Mutations in a minibinder against a PhoU domain-containing protein

The target was a PhoU domain-containing protein from a Methylococcaceae bacterium, possibly a single domain of it. The site was a largely helical surface where hydrophobic side chains lay among charged ones.

Target sequence: MNRFNSATHISTHFDKELEEIREKVFAMGDLVAQQLDLAIEAFTNGNVELAMQVLKQDDVIDGYESDIDQKCAATIALRQPTGHDLDLLIAVIKVTTELEGIAAKIEGIADITIKLNNSLPADA

Starting binder, 92 residues: SLRKRILRIKAKLYALLPKARPYLSSDDDDDDVLFGSDVTVTIGDEEYVYPGIPVPPSPENERKLAEVAAIAKDLIHSFKKLLKLDELFERR

Predicted starting complex, target first:
Amino acid sequence: MNRFNSATHISTHFDKELEEIREKVFAMGDLVAQQLDLAIEAFTNGNVELAMQVLKQDDVIDGYESDIDQKCAATIALRQPTGHDLDLLIAVIKVTTELEGIAAKIEGIADITIKLNNSLPADA
Amino acid sequence: SLRKRILRIKAKLYALLPKARPYLSSDDDDDDVLFGSDVTVTIGDEEYVYPGIPVPPSPENERKLAEVAAIAKDLIHSFKKLLKLDELFERR
């Protein structure tokens, strides 16, 4: 019966929750930065297929934002963090919001890439 | 790592801005009119060159290119905010 609750397990679980949230924010940030690189590449090269791939990845970015938001809300509700831990979760929400806004702008670039290349003369 | 990647992305975004408006004048019949000028950006000791994008001139294409330039300016602002938030994100 060594899997019962303990104060050490609760503290370790909270620290793991915070670290997991931080890692998801970095992964989301890396994905958004990669998507911007691809969107700029698609725009500069007129690559409609690449631009369409950028648009398809929006579901993954939305998944990160939704997951992070849910984890932050659950952590606040269950742990009632204060001080530095609360400041971290607030920063996470602000960063995630900004990353989603950047992702929306990336979709705008990809969409314009498609429209520009649909209005160009057919190439050989 | 993140800071350096963001600065490189900003340099690419500057290549999308219409810095060389005389080179993008719509008075020319040339179909190879470039939207943005080549941009050389120095980040640390490294130089990065980003070529302009050739797009046939038309009122519709100029409007779409202006939309991308506006998005690029907004992205530069957003990345500056993200860098500042990343500093708050650090824990020791």

All structures and outcomes were computed, and no affinity was measured. Each variant was made from and compared with the reference, the best design up to that point. Residues are the binder's unless marked as the target's. The starting binder met the site mainly through helices 1 and 3.

1. Ile9Thr/Glu67Ile/Phe89Tyr. Ile9 lay against target Ala33 and Leu36, Glu67 grazed target Ile112, and Phe89 sat among target Arg22, Val25, Phe26, Leu88 and Val92. With these mutations introduced, the predicted verdict for binding was no change, and the reference stayed. Thr9 only brushed target Leu36, and Ile67 had no lasting contact. Tyr89 hydrogen-bonded to the backbone of target Leu18 and Arg22, possibly offsetting lost hydrophobic packing.

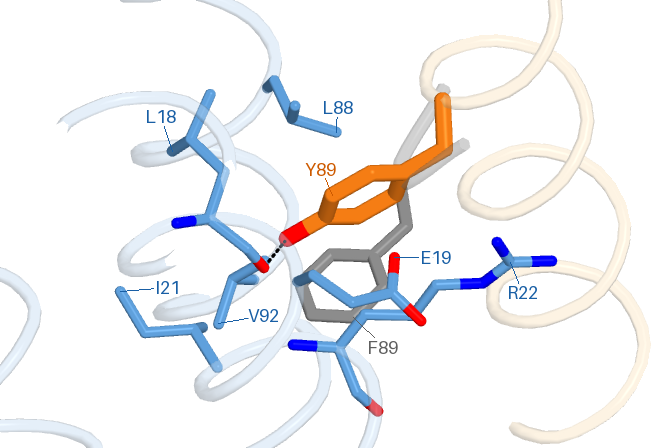
Phe89Tyr near target Leu18, Arg22 and Leu88, with the old side chain gray, the new one orange and target residues blue. In every panel, a dashed line is a polar contact in that particular model; only those that persist from model to model count as bonds in the text.

2. Leu75Phe/Lys81Tyr/Asp86Glu. Leu75 contacted target Ile102 and Lys105, Lys81 formed a salt bridge with target Glu98, and Asp86 skimmed target Phe26. As far as binding the target went, the set was predicted to be neutral and was not kept. Phe75 reached target Val32, Ala33 and Leu36, Tyr81 lay on target Val95 and Glu98, and Glu86 met target Phe26. The binder shifted, and contacts lost around target Phe43, Lys115 and Leu116 may have cancelled these gains.

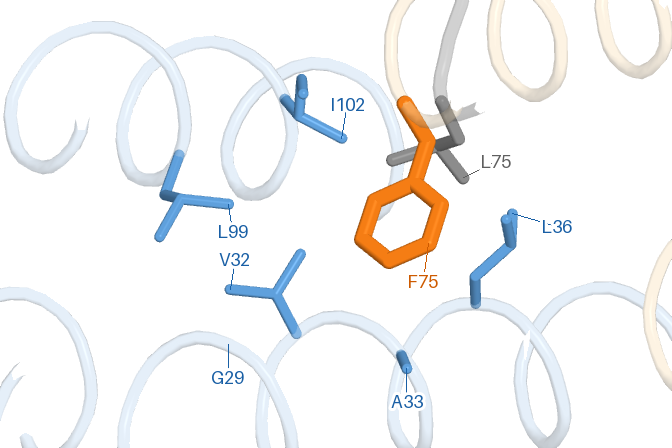
Leu75Phe near target Val32, Ala33, Leu36 and Ile102.

3. Lys12Glu/Leu16Met/Phe89Tyr. Lys12 paired with target Asp37 and touched target Ile40, Leu16 rested on target Phe43, and Phe89 lay beside target Val25 and Phe26. Predicted binding held steady versus the reference, which was retained. In a shifted pose, Glu12 faced the like charge of target Asp37, and Met16 contacted target Asp37 and Ile40. Tyr89 regained its hydrogen bonds from variant 1, perhaps compensating for the repulsion.

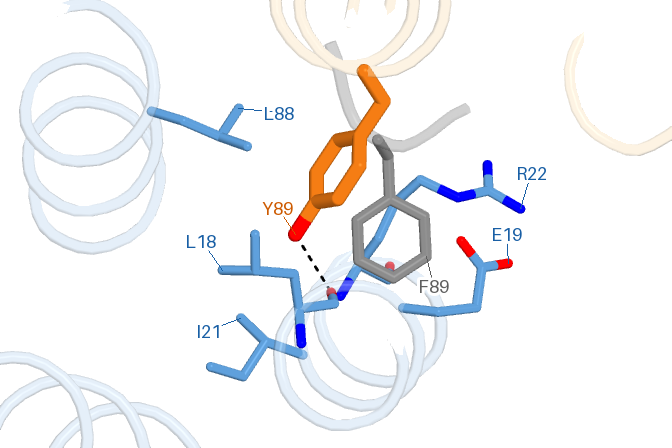
Phe89Tyr near target Leu18, Ile21, Arg22 and Leu88.

4. Pro56Gln/Ile71Gln/Leu85Gln. Pro56, in a loop, had no regular contact. In helix 3, Ile71 covered target Lys105, Gly108 and Ile109, and Leu85 met target Lys94 and Val95. The computed verdict for binding was impairment, and the variant was discarded. It could not be placed reliably on the target. Burying polar amides in place of two hydrophobic side chains was probably costly, although losing the proline may also have mattered.

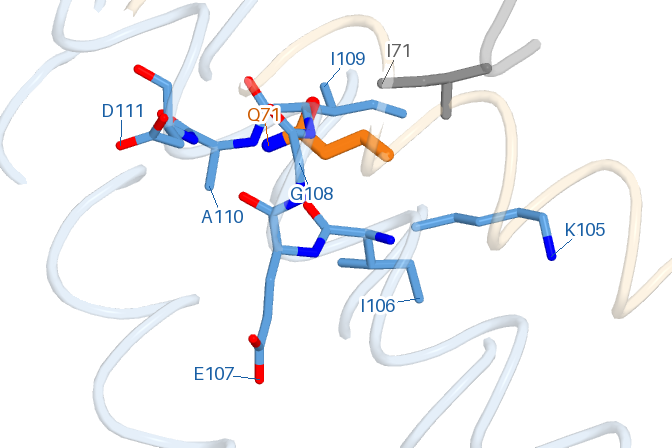
Ile71Gln, laid onto the reference pose, near target Lys105, Gly108 and Ile109.

5. Leu2Phe/Ile71Leu/Ser78Asp. Leu2 had no stable contact, Ile71 lay over target Gly108, and Ser78 hydrogen-bonded to target Glu98 and touched target Ile102. For binding the target, the set was predicted to be beneficial, and it became the reference. Phe2 settled on target Gly29, where the absent side chain leaves room for a ring, and Leu71 kept the isoleucine's contacts. Asp78 formed a salt bridge with target Lys105, despite nearby target Glu98. Either new interaction could have contributed.

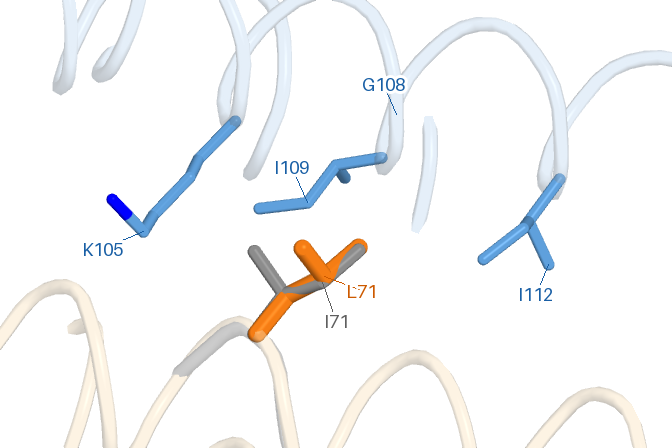
Ile71Leu near target Lys105, Gly108, Ile109 and Ile112.

6. Arg8Ile/Phe89Tyr. Arg8 formed a salt bridge with target Asp37, and Phe89 occupied the patch around target Val25, Phe26 and Val92. Predicted binding deteriorated versus the reference, so neither mutation was kept. Ile8 made no steady contact, and Tyr89 touched only target Ala91. Here the tyrosine gave up packing without the hydrogen bonds of variants 1 and 3, a plausible cause of the decline.

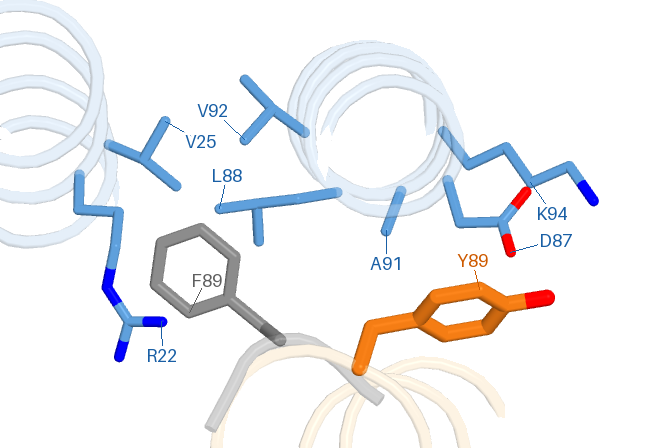
Phe89Tyr near target Arg22, Val25, Ala91 and Val92.

7. Leu16Tyr/Asp74Glu/Leu88Phe. Leu16 spanned target Ile40 and Phe43, Asp74 touched target Lys105, and Leu88 grazed target Ala91. With all three introduced, the modelled verdict for binding was impairment, and the reference stood. Tyr16 retained only target Phe43, Glu74 stayed on target Lys105, and Phe88 met target Asp87 and Ala91. The larger side chains may have fitted poorly, but the contacts gave no clear explanation.

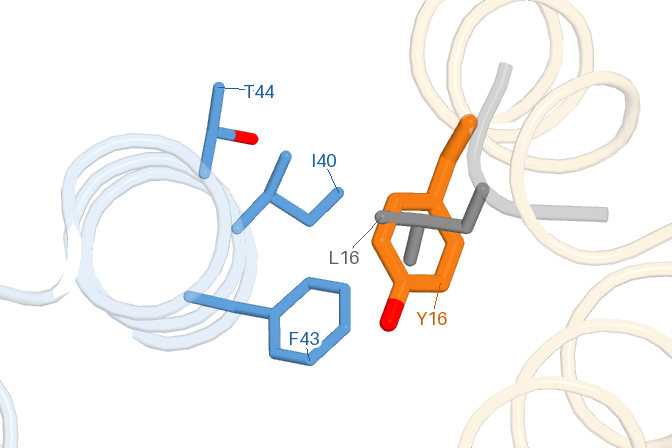
Leu16Tyr near target Ile40, Phe43 and Thr44.

8. Lys12Ile/Leu71Met/Leu85Asn. Lys12 engaged target Asp37 and Ile40, Leu71 covered target Gly108 and its neighbours, and Leu85 rested on target Val95. In terms of binding, the set was predicted to be strongly detrimental and was rejected. No dependable pose emerged. As in variant 4, position 85 had become polar, suggesting a need for hydrophobic contact there, though both variants also altered position 71.

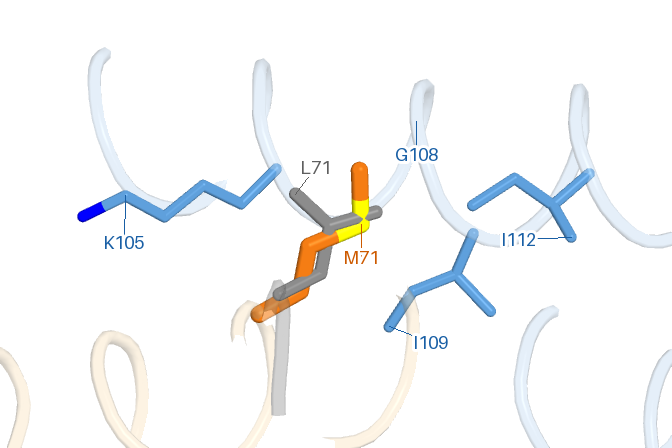
Leu71Met near target Lys105, Gly108, Ile109 and Ile112.

9. Leu16Ile/Glu67Ile. Leu16 contacted target Ile40 and Phe43, while Glu67 skimmed target Ile112. Computed binding held steady versus the reference, which remained in place. Ile16 kept only target Phe43, Ile67 stayed peripheral, and Arg8 lost its salt bridge to target Asp37. These losses seemed tolerable, so they probably did not by themselves explain variants 6 and 7.

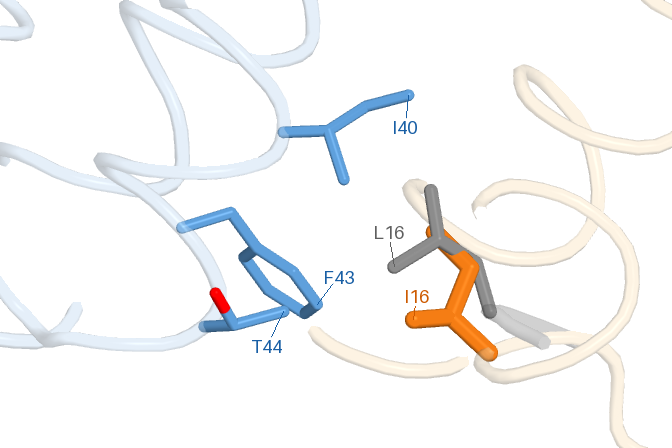
Leu16Ile near target Ile40, Phe43 and Thr44.

10. Tyr23Phe/Phe79Thr/Phe89Met. Tyr23 had no persistent contact, Phe79 lay on target Leu36 and Ile102, and Phe89 filled the patch beside target Val25. The predicted verdict for binding was a large improvement, and all three mutations were carried forward. Neither Phe23 nor Thr79 steadily touched the target. Met89 preserved the ring's packing and made a backbone hydrogen bond to target Arg22, while Arg91 gained a salt bridge with target Asp85. Shedding two rigid rings may have eased the fit, but no mutation could be credited alone.

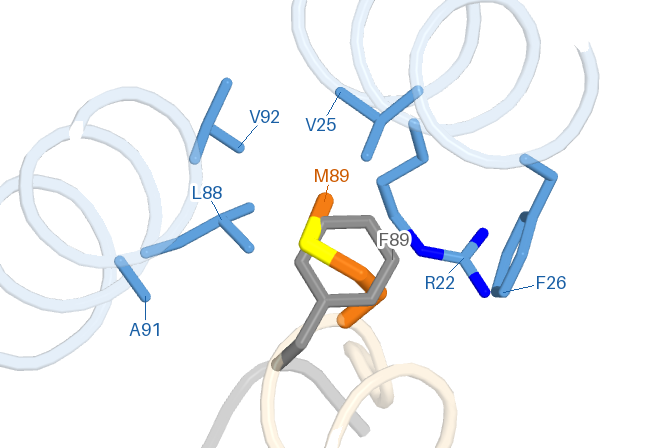
Phe89Met near target Arg22, Val25, Phe26, Leu88 and Val92.

11. Ile9Tyr/Leu82Trp/Arg91His. Ile9 met target Ala33, Leu36 and Asp37, Leu82 touched target Ile102, and Arg91 engaged target His84, Asp85 and Leu88. As far as binding went, the set was predicted to be highly detrimental and was dropped. Tyr9 added a hydrogen bond to the backbone of target Ala33, and Trp82 reached target Leu99, but His91 merely grazed target Arg22. Leu16 lost target Ile40. The two bulky rings may have crowded the interface despite their added contacts.

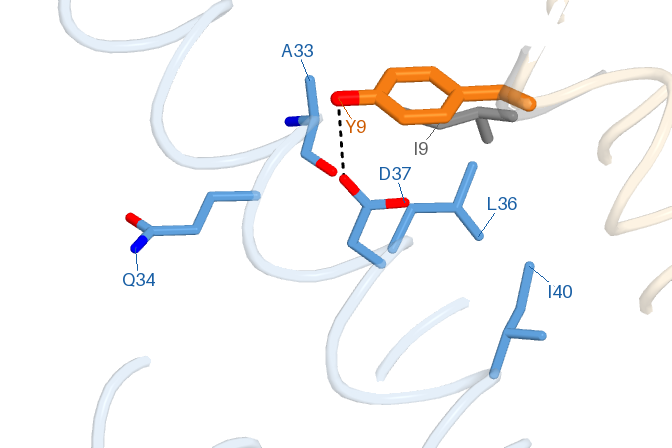
Ile9Tyr near target Ala33, Leu36 and Asp37.

12. Phe2Val/Ile6Thr/Asp74Asn. Phe2 covered target Gly29 and Asp30, Ile6 brushed target Ala33, and Asp74 lay against target Lys105. Predicted binding deteriorated sharply versus the reference, which was kept. The pose shifted: Val2 moved to target Phe26, Thr6 had no stable contact, and Leu13 left target Ile40. Asn74 still met target Lys105, without a complementary charge. Smaller side chains probably seated helix 1 less well.

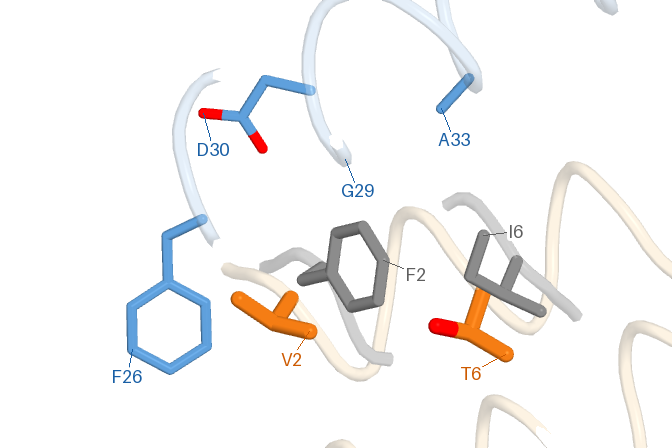
Phe2Val and Ile6Thr near target Phe26, Gly29, Asp30 and Ala33.

13. Phe2Leu/Ile6Tyr/Leu13Asn. Phe2 lay on target Gly29 and Asp30, Ile6 skimmed target Ala33, and Leu13 contacted target Leu36 and Ile40. With these introduced, the computed verdict for binding was severe impairment, and the variant was set aside. Leu2 and Asn13 only grazed their partners, and Tyr6 found none. This again suggested that helix 1 relied on close hydrophobic packing.

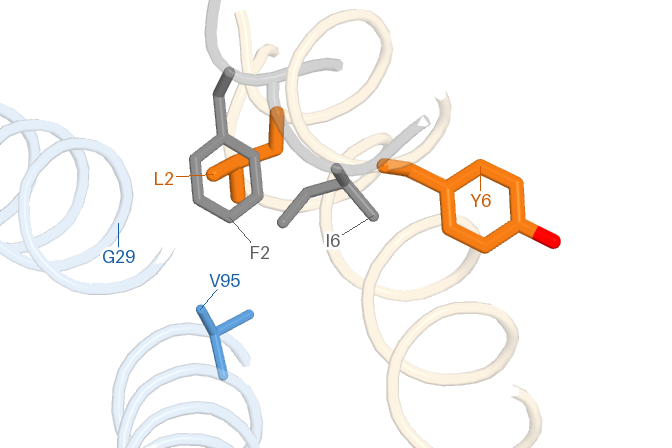
Phe2Leu and Ile6Tyr with target Gly29 and Val95.

14. Ile6Phe/Lys64Phe/Lys81Tyr. Ile6 lightly touched target Ala33, and Lys81 met target Glu98. Lys64 lay along target Lys115 and Leu116, hydrogen-bonding to the former's backbone. For binding the target, the set was predicted to be detrimental and was not adopted. Phe6 made no lasting contact, Tyr81 stayed on target Glu98, and Phe64 added target Ile112 but lost the hydrogen bond. The extra packing may not have repaid that loss or the replacement of Ile6.

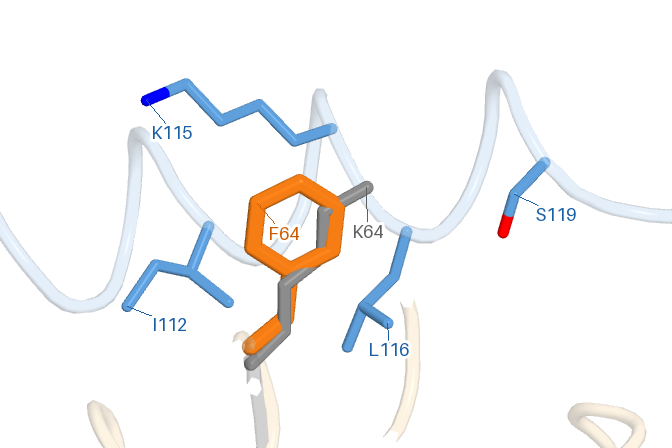
Lys64Phe near target Ile112, Lys115 and Leu116.

15. Leu85Trp/Arg91Ala. Leu85 contacted target Phe26 and Val95, while Arg91 hydrogen-bonded to target His84 and paired with target Asp85. Modelled binding improved over the reference, which this variant replaced. Trp85 spread across target Ala91, Lys94 and Val95, whereas Ala91 just brushed target Arg22. The binder shifted, bringing Phe2 onto target Val95 and Arg5 onto target Phe26. The broad indole probably suited this nonpolar patch, and the arginine's contacts appeared dispensable in this setting.

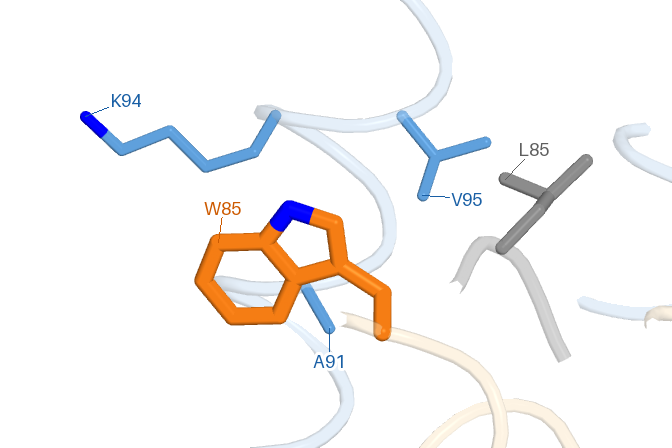
Leu85Trp near target Ala91, Lys94 and Val95.

16. Ile6Met/Lys64Leu. Ile6 now had no regular contact, and Lys64 lay on target Ile112, Lys115 and Leu116. The predicted verdict for binding was marked impairment, so the reference stayed. Met6 likewise made no steady contact, and Leu64 kept the same partners, while Leu16 lost target Ile109 and Tyr50 lost target Phe43. These changes hardly explained so large a drop. Every variant altering Ile6 had fared worse, hinting that it supported the binder's own fold, although it was never changed alone.

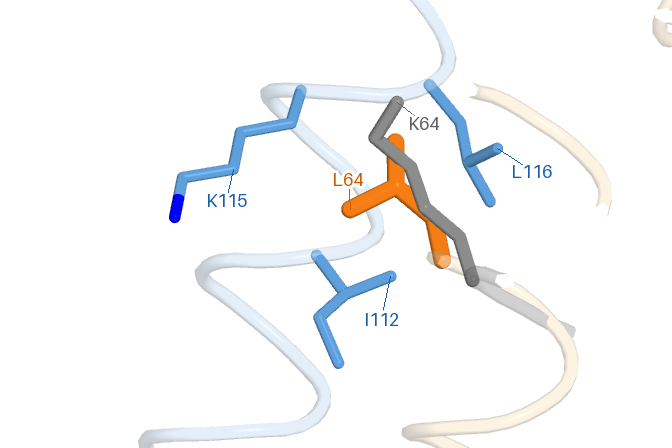
Lys64Leu near target Ile112, Lys115 and Leu116.

17. Ile9Ala/Leu65Met/Asp86Ile. Ile9 touched target Ala33, Leu65 spanned target Phe43 and Leu116, and Asp86 had no consistent partner. As far as binding went, the set was predicted to be detrimental and was not kept. Ala9 met target Leu36, Met65 retained only target Phe43, and Ile86 grazed target Val95. Phe2 and Arg5 lost the contacts gained in variant 15, so helix 1 may have settled less favorably.

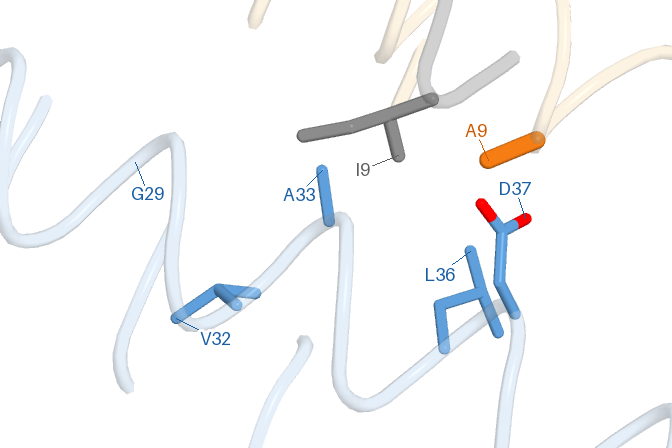
Ile9Ala near target Val32, Ala33 and Leu36.

The best design was variant 15, which carried Leu2Phe/Tyr23Phe/Ile71Leu/Ser78Asp/Phe79Thr/Leu85Trp/Phe89Met/Arg91Ala. It was predicted to bind far better than the starting binder, with a confidently modelled interface.

Final sequence: SFRKRILRIKAKLYALLPKARPFLSSDDDDDDVLFGSDVTVTIGDEEYVYPGIPVPPSPENERKLAEVAALAKDLIHDTKKLLKWDELMEAR

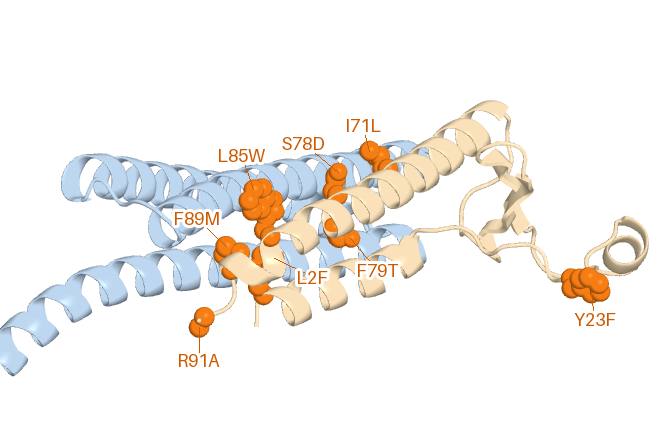
The final complex, with the target pale blue, the binder pale orange and side chains that differ from the start shown as orange spheres.

The predictions favored a long hydrophobic face built from two binder helices. In helix 1, Phe2 met target Phe26 and Val95, while aliphatic residues at 9, 13 and 16 covered target Ala33, Leu36, Ile40 and Phe43. In helix 3, Leu65, Val68, Leu71, Leu75 and Leu82 ran from target Leu116 past Ile109 to Ile102. A broad ring at 85 suited target Ala91 and Val95, and a flexible methionine at 89 suited target Val25 and Val92. Complementary charges bordered this face, with Arg5, Lys12, Asp78 and Lys81 pairing with target Asp30, Asp37, Lys105 and Glu98, respectively.

The predictions disfavored variants with polar amides at 13, 71 or 85, bulky rings at 9 and 82, a smaller residue at 2, or replacements of Ile6 or Lys64. Because mutations were always tested in groups, these preferences remained inferences about individual positions.